The target is a tautomerase enzyme from Microbulbifer.

Target sequence: MQLMVWVMHFKPIVLCSLVEGSRASLNKQALEQVIGRAYREHLSQPVTPRVIWMEVPSNQAFLEGKTSSVATLMAPVPDGTSNKLRHPFLYQLLEQWCLTTGGNKNEVVITAPDQSLSRAFLSANRKRMPPLRQITYIAKTLVRLVRSKSATGHFNTHINL

Starting binder: DDDDEKLLSSKDAADPALMHIQPLGKFKGKKSSFIIADNGSKESKKILKKLAKKYGIDIDFYS

This is the structural model for those sequences.
């Protein structure tokens, strides 16, 4: 009884950015399983997180640095979760991500924000658009995500930096 | 906070870790933890540590 009620209160949205054609881009299904396992095993959150993939074009250059295949994970945790709980969660994500992709630890950045902070981040990005452009952007993004889920099994979108 | 927006527009804002740390730090009173590789760039590491201290964000570098 309590497990079912508890699950209904915490529904994380995990944002994953990565370079098109990278090893991470080729392993989305296995990586979604890695993410779900980390929530279950380290945070006692038996939820299926919603993962949104944001692919960056391979020709996107970083200022004053080399191009790289760096992936970023924003994996929210319940507000107020201690850093002592966040660290094992983050390090399992890092280990399993690298094992799954065959990639270097230098190519991944992982953060575990409070869920309310993650939601504020998404809301703040939306507010930077004019209202008419916001409507168009939201509609295009929803169509793109639904089409990607139907075609590939993943909520996926492409962004330009 | 206009200073936080200026940091987002700096030349260093293209770094993947920097692209996330500033927006997450904008909402003080909330917690976030970062783990990132120590990639040998002393300048990037210095900037990330400075921002993490400014925003009270926990950050861990690994080799």
């Amino acid at each position: 009884m309590q497990l079912m009620v508890w699950v209904m209160h915490f529904k994380p949205i995990v944002l994953c950015s990565l370079v098109e054609g990278s090893r991470a881009s080729l392993n989305k299904q296995a990586l979604e399983q890695v993410i779900g396992r980390a929530y279950r095993e380290h945070l006692s959150q038996p939820v299926t997180p919603r993962v949104i993939w944001m692919e960056v074009p391979s020709n996107q250059a970083f200022l004053e640095g080399k191009t790289s295949s760096v992936a970023t994970l924003m994996a929210p945790v319940p507000d107020g979760t201690s850093n002592k709980l966040r660290h094992p969660f983050l390090y399992q994500l890092l280990e399993q991500w690298c094992l799954t992709t065959g990639g270097n630890k230098n190519e991944v950045v992982i953060t575990a924000p409070d869920q309310s902070l993650s939601r504020a981040f998404l809301s703040a990005n939306r507010k930077r658009m004019p209202p008419l452009r916001q409507i168009t952007y939201i509609a295009k993004t929803l169509v793109r995500l639904v089409r990607s889920k139907s075609a590939t099994g993943h909520f996926n979108t492409h962004i330009n930096l | 906070d206009d200073d936080d927006e200026k940091l987002l527009s700096s030349k260093d804002a293209a770094d993947p870790a920097l692209m996330h740390i500033q927006p997450l730090g904008k909402f003080k009173g909330k917690k976030s933890s970062f783990i990132i590789a120590d990639n040998g760039s002393k300048e990037s590491k210095k900037i990330l540590k400075k921002l993490a201290k400014k925003y009270g964000i926990d950050i861990d570098f690994y080799s």

The structures and effects on binding described here come from a prediction model, so they are plausible estimates rather than measurements.

The first variant makes D12→Y in a binder loop and A37→S in its first strand. Neither original residue has assignable contacts, because the model cannot place the starting binder with confidence. The variant is predicted to be far more likely to bind and becomes the incumbent. Y12 rests against the target's E64, and S37 hydrogen-bonds to the target's N106. Either could help anchor the pose.

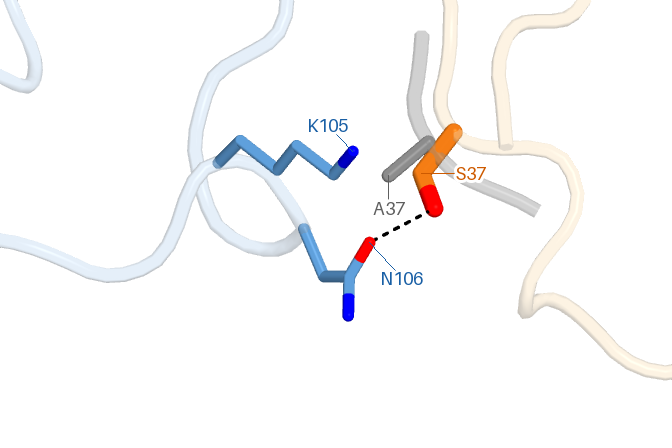
A37→S beside the target's K105 and N106, with the old side chain gray, the new one orange and target residues blue. Here and below, any dashes link polar atoms that lie close in one sampled model; the text goes by what most predictions agree on, which may be fewer bonds.

S10→H changes a binder loop residue that has no stable contact with the target. By the model, binding becomes far less likely, and S10 stays. The confident pose is gone. Lost contacts at this position cannot explain that, though the loop may have trouble accommodating a ring.

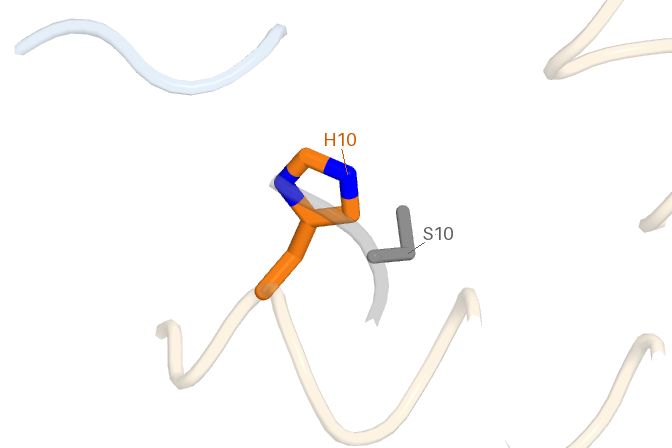
S10→H, overlaid on the earlier pose, with no target residue near enough to draw.

Y12→F removes the hydroxyl from the binder ring lying against the target's E64. The model finds this variant much less likely to bind and can no longer settle on a pose. Y12 is kept. Its hydroxyl evidently matters to the prediction, perhaps by suiting a polar neighborhood, although no hydrogen bond to the target is seen for it.

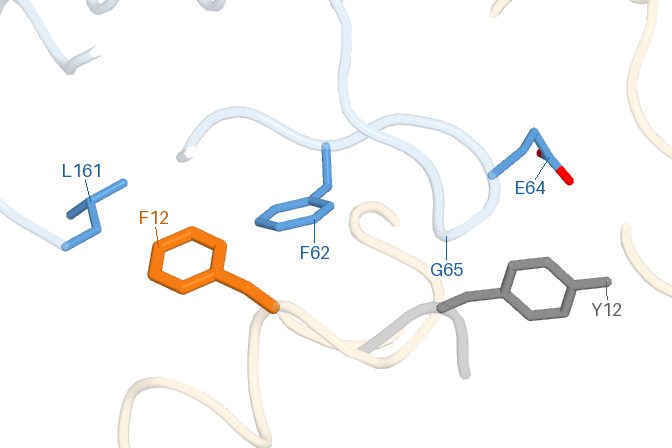
Y12→F, overlaid on the earlier pose, near the target's F62, E64 and G65.

The next variant pairs D15→E with S63→D. The binder's D15 touches the target's L63 and E64 and hydrogen-bonds to the backbone of E64 and G65, despite sharing E64's charge. The binder's S63 hydrogen-bonds through its backbone to the target's K105. Predicted binding is less likely, so both mutations are dropped. E15 preserves the packing and backbone bonds, but D63 only grazes K105, and the binder's Y12 leaves E64. Those losses may account for the decline.

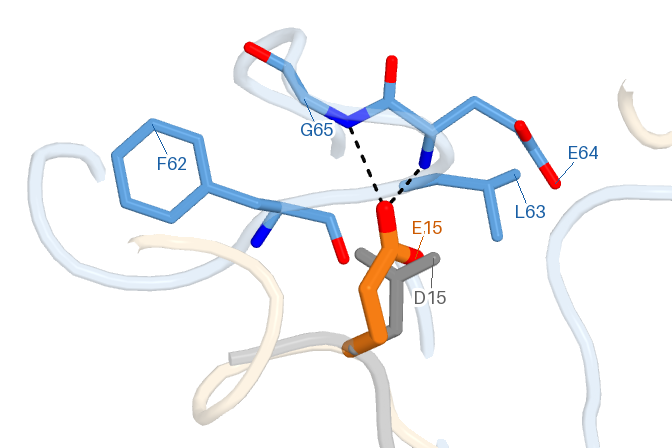
D15→E beside the target's F62, L63, E64 and G65.

D15→N neutralizes the same binder aspartate, while S37→G removes the side chain bonded to the target's N106. This pair is far less likely to bind, by the model, and is discarded. N15 has no lasting contact, G37 merely brushes the target, and the binder's Y62 loses its hydrogen bonds to the backbone of the target's K105 and V108. Two separate patches loosen, so neither mutation can be singled out.

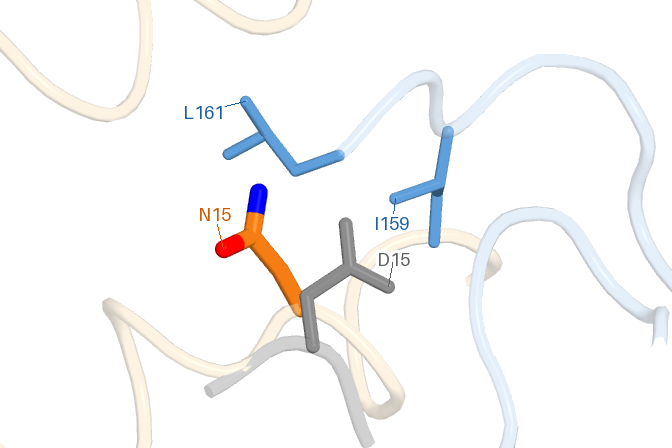
D15→N, with the old binder overlaid on the new pose, near the target's I159 and L161.

K30→Y replaces a binder loop lysine that forms a salt bridge with the target's D79, hydrogen-bonds to its S116 and touches its L117. The model rates the variant more likely to bind, making it the incumbent. Y30 lies across the target's D114, S116 and L117, and the nearby binder residues F27 and K31 gain contacts with the target's F121 and G80, respectively. A broad ring against the start of this helix seems to be worth more than a flexible, probably exposed salt bridge.

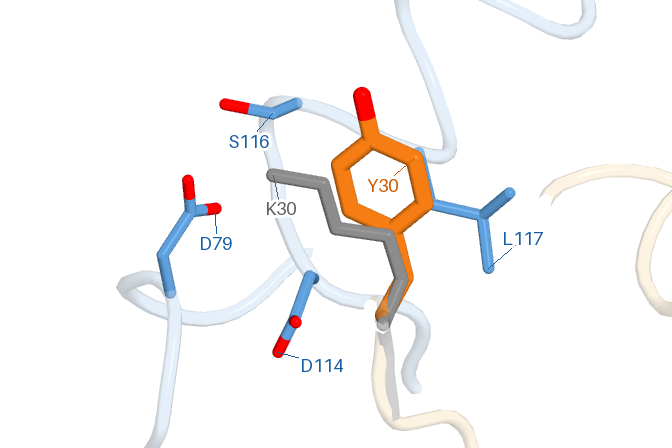
K30→Y among the target's D79, D114, S116 and L117.

S41→N comes together with D58→R. The binder's S41 hydrogen-bonds to the target's E64 through both backbone and side chain, while D58, on the binder's second strand, touches the target's N83 and hydrogen-bonds to its H87. The predicted chance of binding falls steeply, and the incumbent stands. No reliable pose remains to inspect. Lengthening the serine or swapping the acid for a long cation could each disrupt a close polar fit.

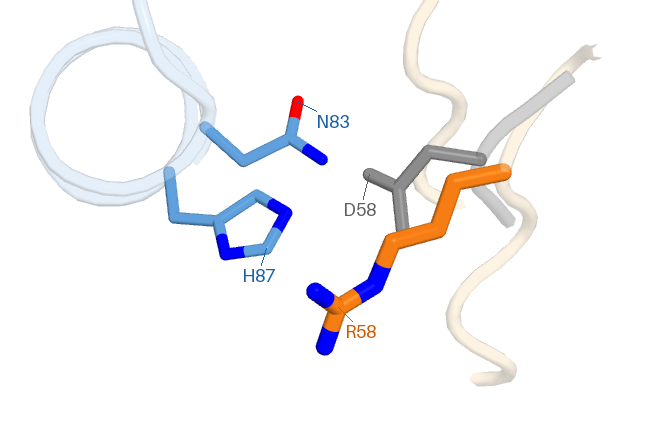
D58→R beside the target's N83 and H87.

Next come S9→N, in the binder's first helix and without a regular target contact, and G40→R, at a loop position that just reaches the target's E64. The result is more likely to bind, by the model, and both mutations are carried forward. N9 still makes no stable contact, whereas R40 packs against E64. The binder's A17 and H20 gain contacts with the target's V109 and T72, respectively, while D15 gives up its backbone bonds. A long, positive side chain beside a glutamate is the more obvious explanation, but it is not tested separately from N9.

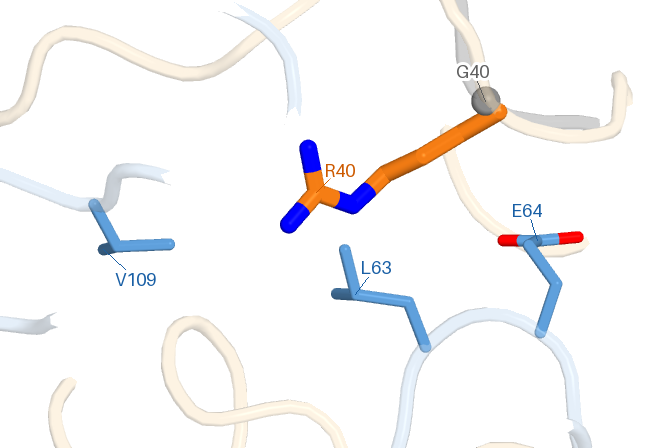
G40→R near the target's L63, E64 and V109.

A17→L enlarges a residue in the binder's second helix that sits on the target's V109. The model considers binding less likely, and alanine stays. L17 finds no partner beyond V109, so the extra bulk may simply hinder the helix from seating. The binder's R40 gains a salt bridge to the target's E64, which is not enough to compensate.

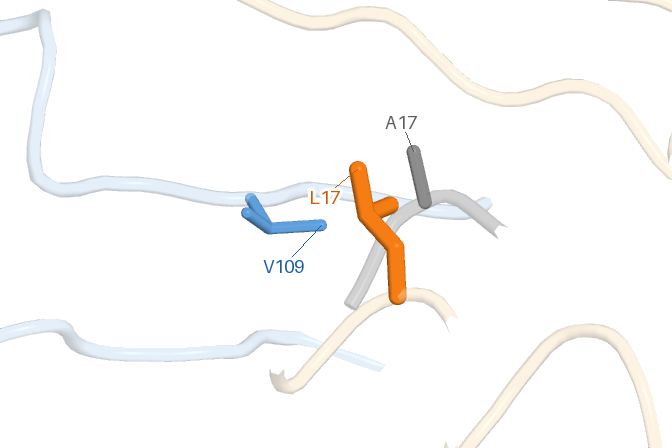
A17→L against the target's V109.

K11→I and R40→A remove two positive binder side chains, both touching the target's E64, with K11 also reaching its G65. This variant is predicted to be much less likely to bind and is set aside. Neither replacement holds a contact, and the binder's Y12, A14 and P16 come away from the target's E64, F62 and T72, respectively. Losing both reach and complementary charge probably releases this side of the interface.

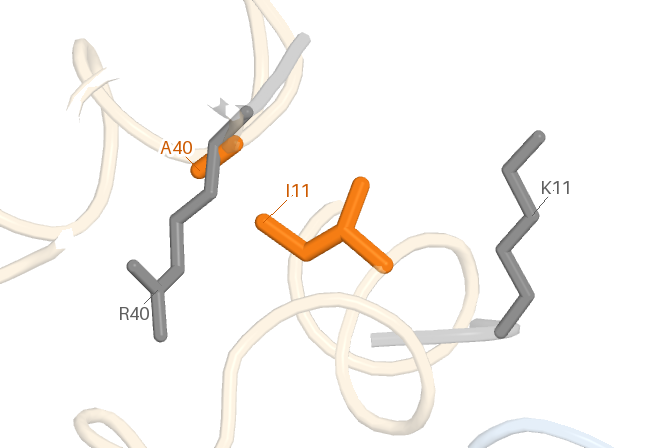
K11→I and R40→A, with the old binder overlaid on the new pose and no target residue near enough to draw.

F27→Y and F34→L alter two binder rings. F27 sits in a loop against the target's helical L117, A120 and F121, and F34 lies on the target's strand residues V109 and T111. The variant is about as likely to bind, by the model, so the incumbent remains. Y27 keeps L117 and A120 but loses F121, and L34 only skims the strand. New packing by the binder's H20 and I36, on the target's T111 and V109, may offset these losses and that of nearby hydrogen bonds to T111.

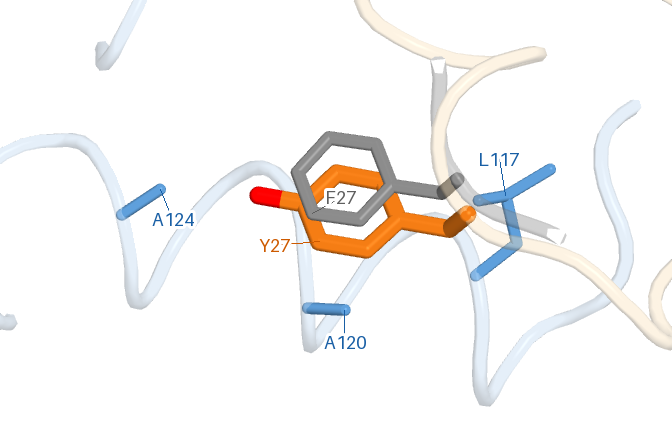
F27→Y, with the old binder overlaid on the new pose, beside the target's L117, A120 and A124.

F27→M tries a flexible hydrophobic chain on that same helical patch. The predicted likelihood of binding is essentially unchanged, and F27 is retained. M27 covers the target's L117, A120 and F121 just as the ring does, suggesting that nonpolar bulk matters here more than aromaticity.

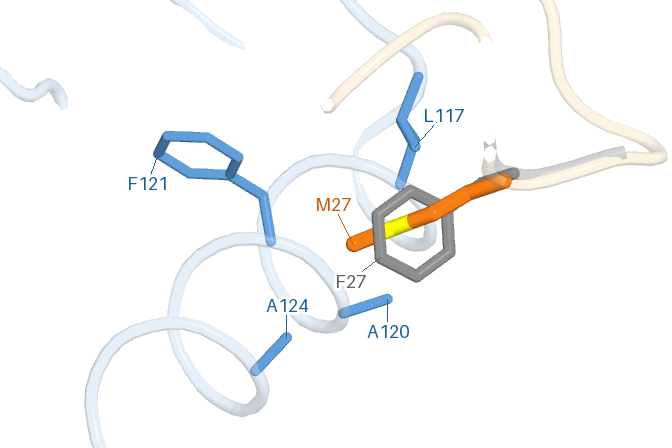
F27→M against the target's L117, A120, F121 and A124.

F27→P changes this binder position again, alongside R40→E at the arginine resting on the target's E64. The model makes binding far less likely, and neither is kept. The pose shifts, P27 loses the helix, and E40 puts a negative charge beside E64. The binder's L24 also leaves the target's M74. Lost hydrophobic cover and charge repulsion are both plausible causes.

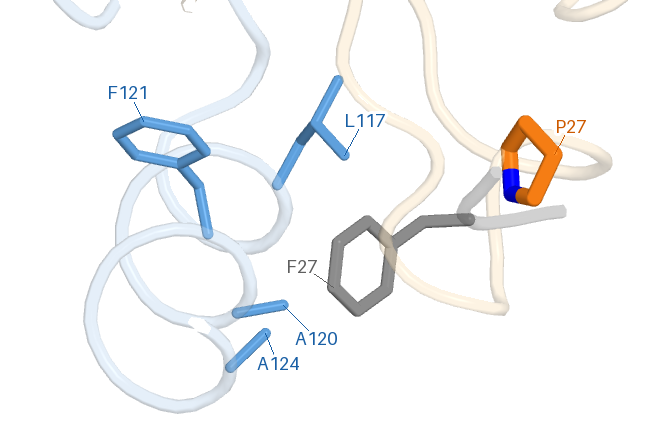
F27→P near the target's L117, A120, F121 and A124.

H20→I changes a binder helix residue lying on the target's T72 and M74, and D58→N neutralizes the acid contacting the target's N83 and H87. Binding is about equally likely in the prediction, leaving the incumbent in place. I20 touches only T72, while N58 preserves both the packing and the hydrogen bond to H87. Position 58 therefore appears to manage with a neutral hydrogen-bonding group.

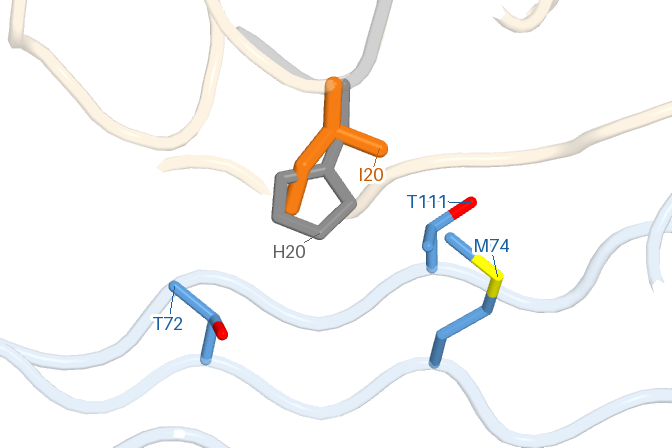
H20→I, with the old binder overlaid on the new pose, near the target's T72, M74 and T111.

R40→F puts an aromatic ring in place of the binder arginine that contacts the target's E64. By the model, this is less likely to bind, so R40 stays. F40 packs on both L63 and E64 of the target, but the binder's Y12 and A14 lose their hold on that loop. Bulk alone seems a poor substitute for arginine's charge and flexibility.

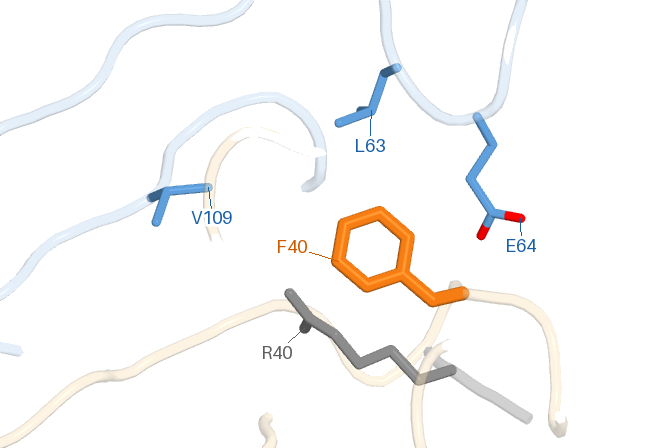
R40→F beside the target's L63, E64 and V109.

I35→F is combined with S41→K. The binder's I35 pairs its backbone with the target's I110 and nestles among I110, L90, Y91 and L94, while S41 hydrogen-bonds to the target's E64. The variant is far less likely to bind in the model and is dropped. F35 keeps the backbone pairing but packs against the target's H87, L90 and Y91, giving up side-chain contact with L94 and I110. K41 loses the side-chain hydrogen bond to E64, as does the binder's S44. The ring may fit the pocket poorly, and lysine's charge may not replace serine's geometry.

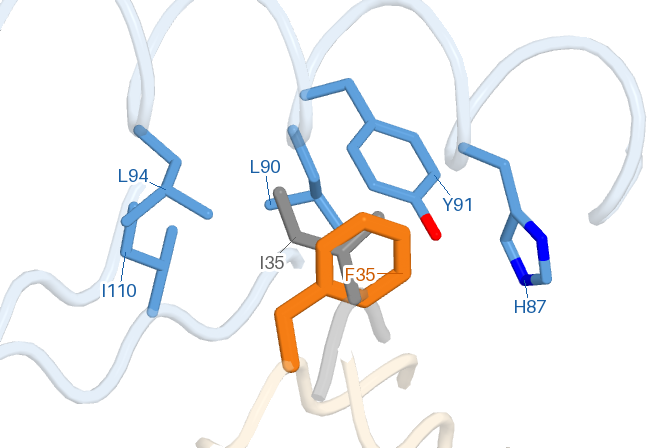
I35→F among the target's H87, L90, Y91, L94 and I110.

F61→K changes a residue on the binder's second strand that hardly reaches the target's Y91. Predicted binding becomes much less likely, and F61 is kept. K61 is just as peripheral, yet the binder's S32 and S33 lose their hydrogen bonds to the target's T111. The phenylalanine may support the binder's own fold and so position its first strand.

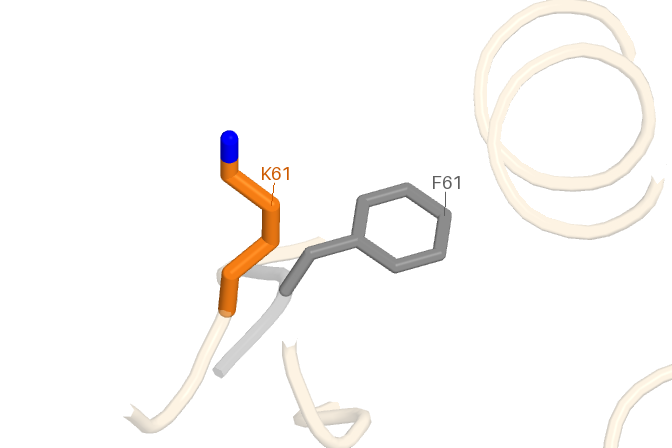
F61→K, with no target residue near enough to draw.

Y30→S removes the binder ring lying on the target's S116 and L117, while S32→Y replaces a binder strand serine that hydrogen-bonds to the target's T111 and touches its P113. The model judges the pair far less likely to bind, and the incumbent holds. S30 reaches only L117. Y32 packs on T111, P113 and L117, but the hydrogen bonds from binder positions 32 and 33 to T111 disappear. The new packing apparently cannot repay the lost ring and strand bonds.

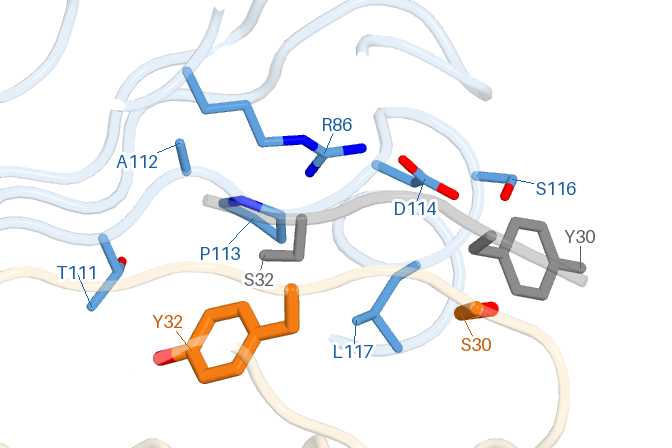
S32→Y and Y30→S near the target's T111, P113, S116 and L117.

The best design overall carries S9→N, D12→Y, K30→Y, A37→S and G40→R. It has a confidently modelled interface and is predicted to be far more likely to bind than the starting binder.

Final binder: DDDDEKLLNSKYAADPALMHIQPLGKFKGYKSSFIISDNRSKESKKILKKLAKKYGIDIDFYS

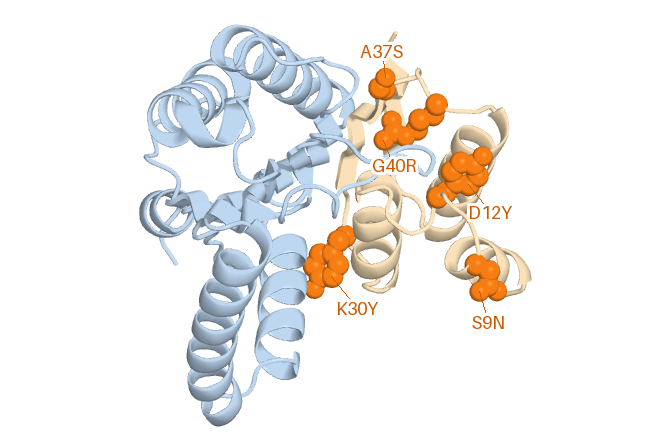
The final complex, with the target pale blue, the binder pale orange and the side chains changed from the start as orange spheres.

The predictions favor a binder strand paired with the target's backbone at I110 and A112. Along it, they favor small hydrogen-bonding residues at binder positions 32 and 37, facing the target's T111 and N106, and isoleucine at 35 for the pocket around the target's L90, Y91 and L94, though these preferences come from paired mutations. The target's helix from S116 to F121 suits tyrosine at binder position 30 and a sizeable hydrophobe, phenylalanine or methionine, at 27. Its H87 accepts aspartate or asparagine at binder position 58.

Around the target's E64, the model prefers a binder with Y12, a short hydrogen-bonding S41 and the long, positive K11 and R40. It disfavors removing the hydroxyl of Y12, putting a ring at binder position 10 or 40, and enlarging A17. Variants that strip the positive residues or add an acid at 40 also fare poorly, alongside other changes. Salt bridges alone are an unreliable guide here, and a binder residue with little target contact, such as S10 or F61, is not necessarily free to change.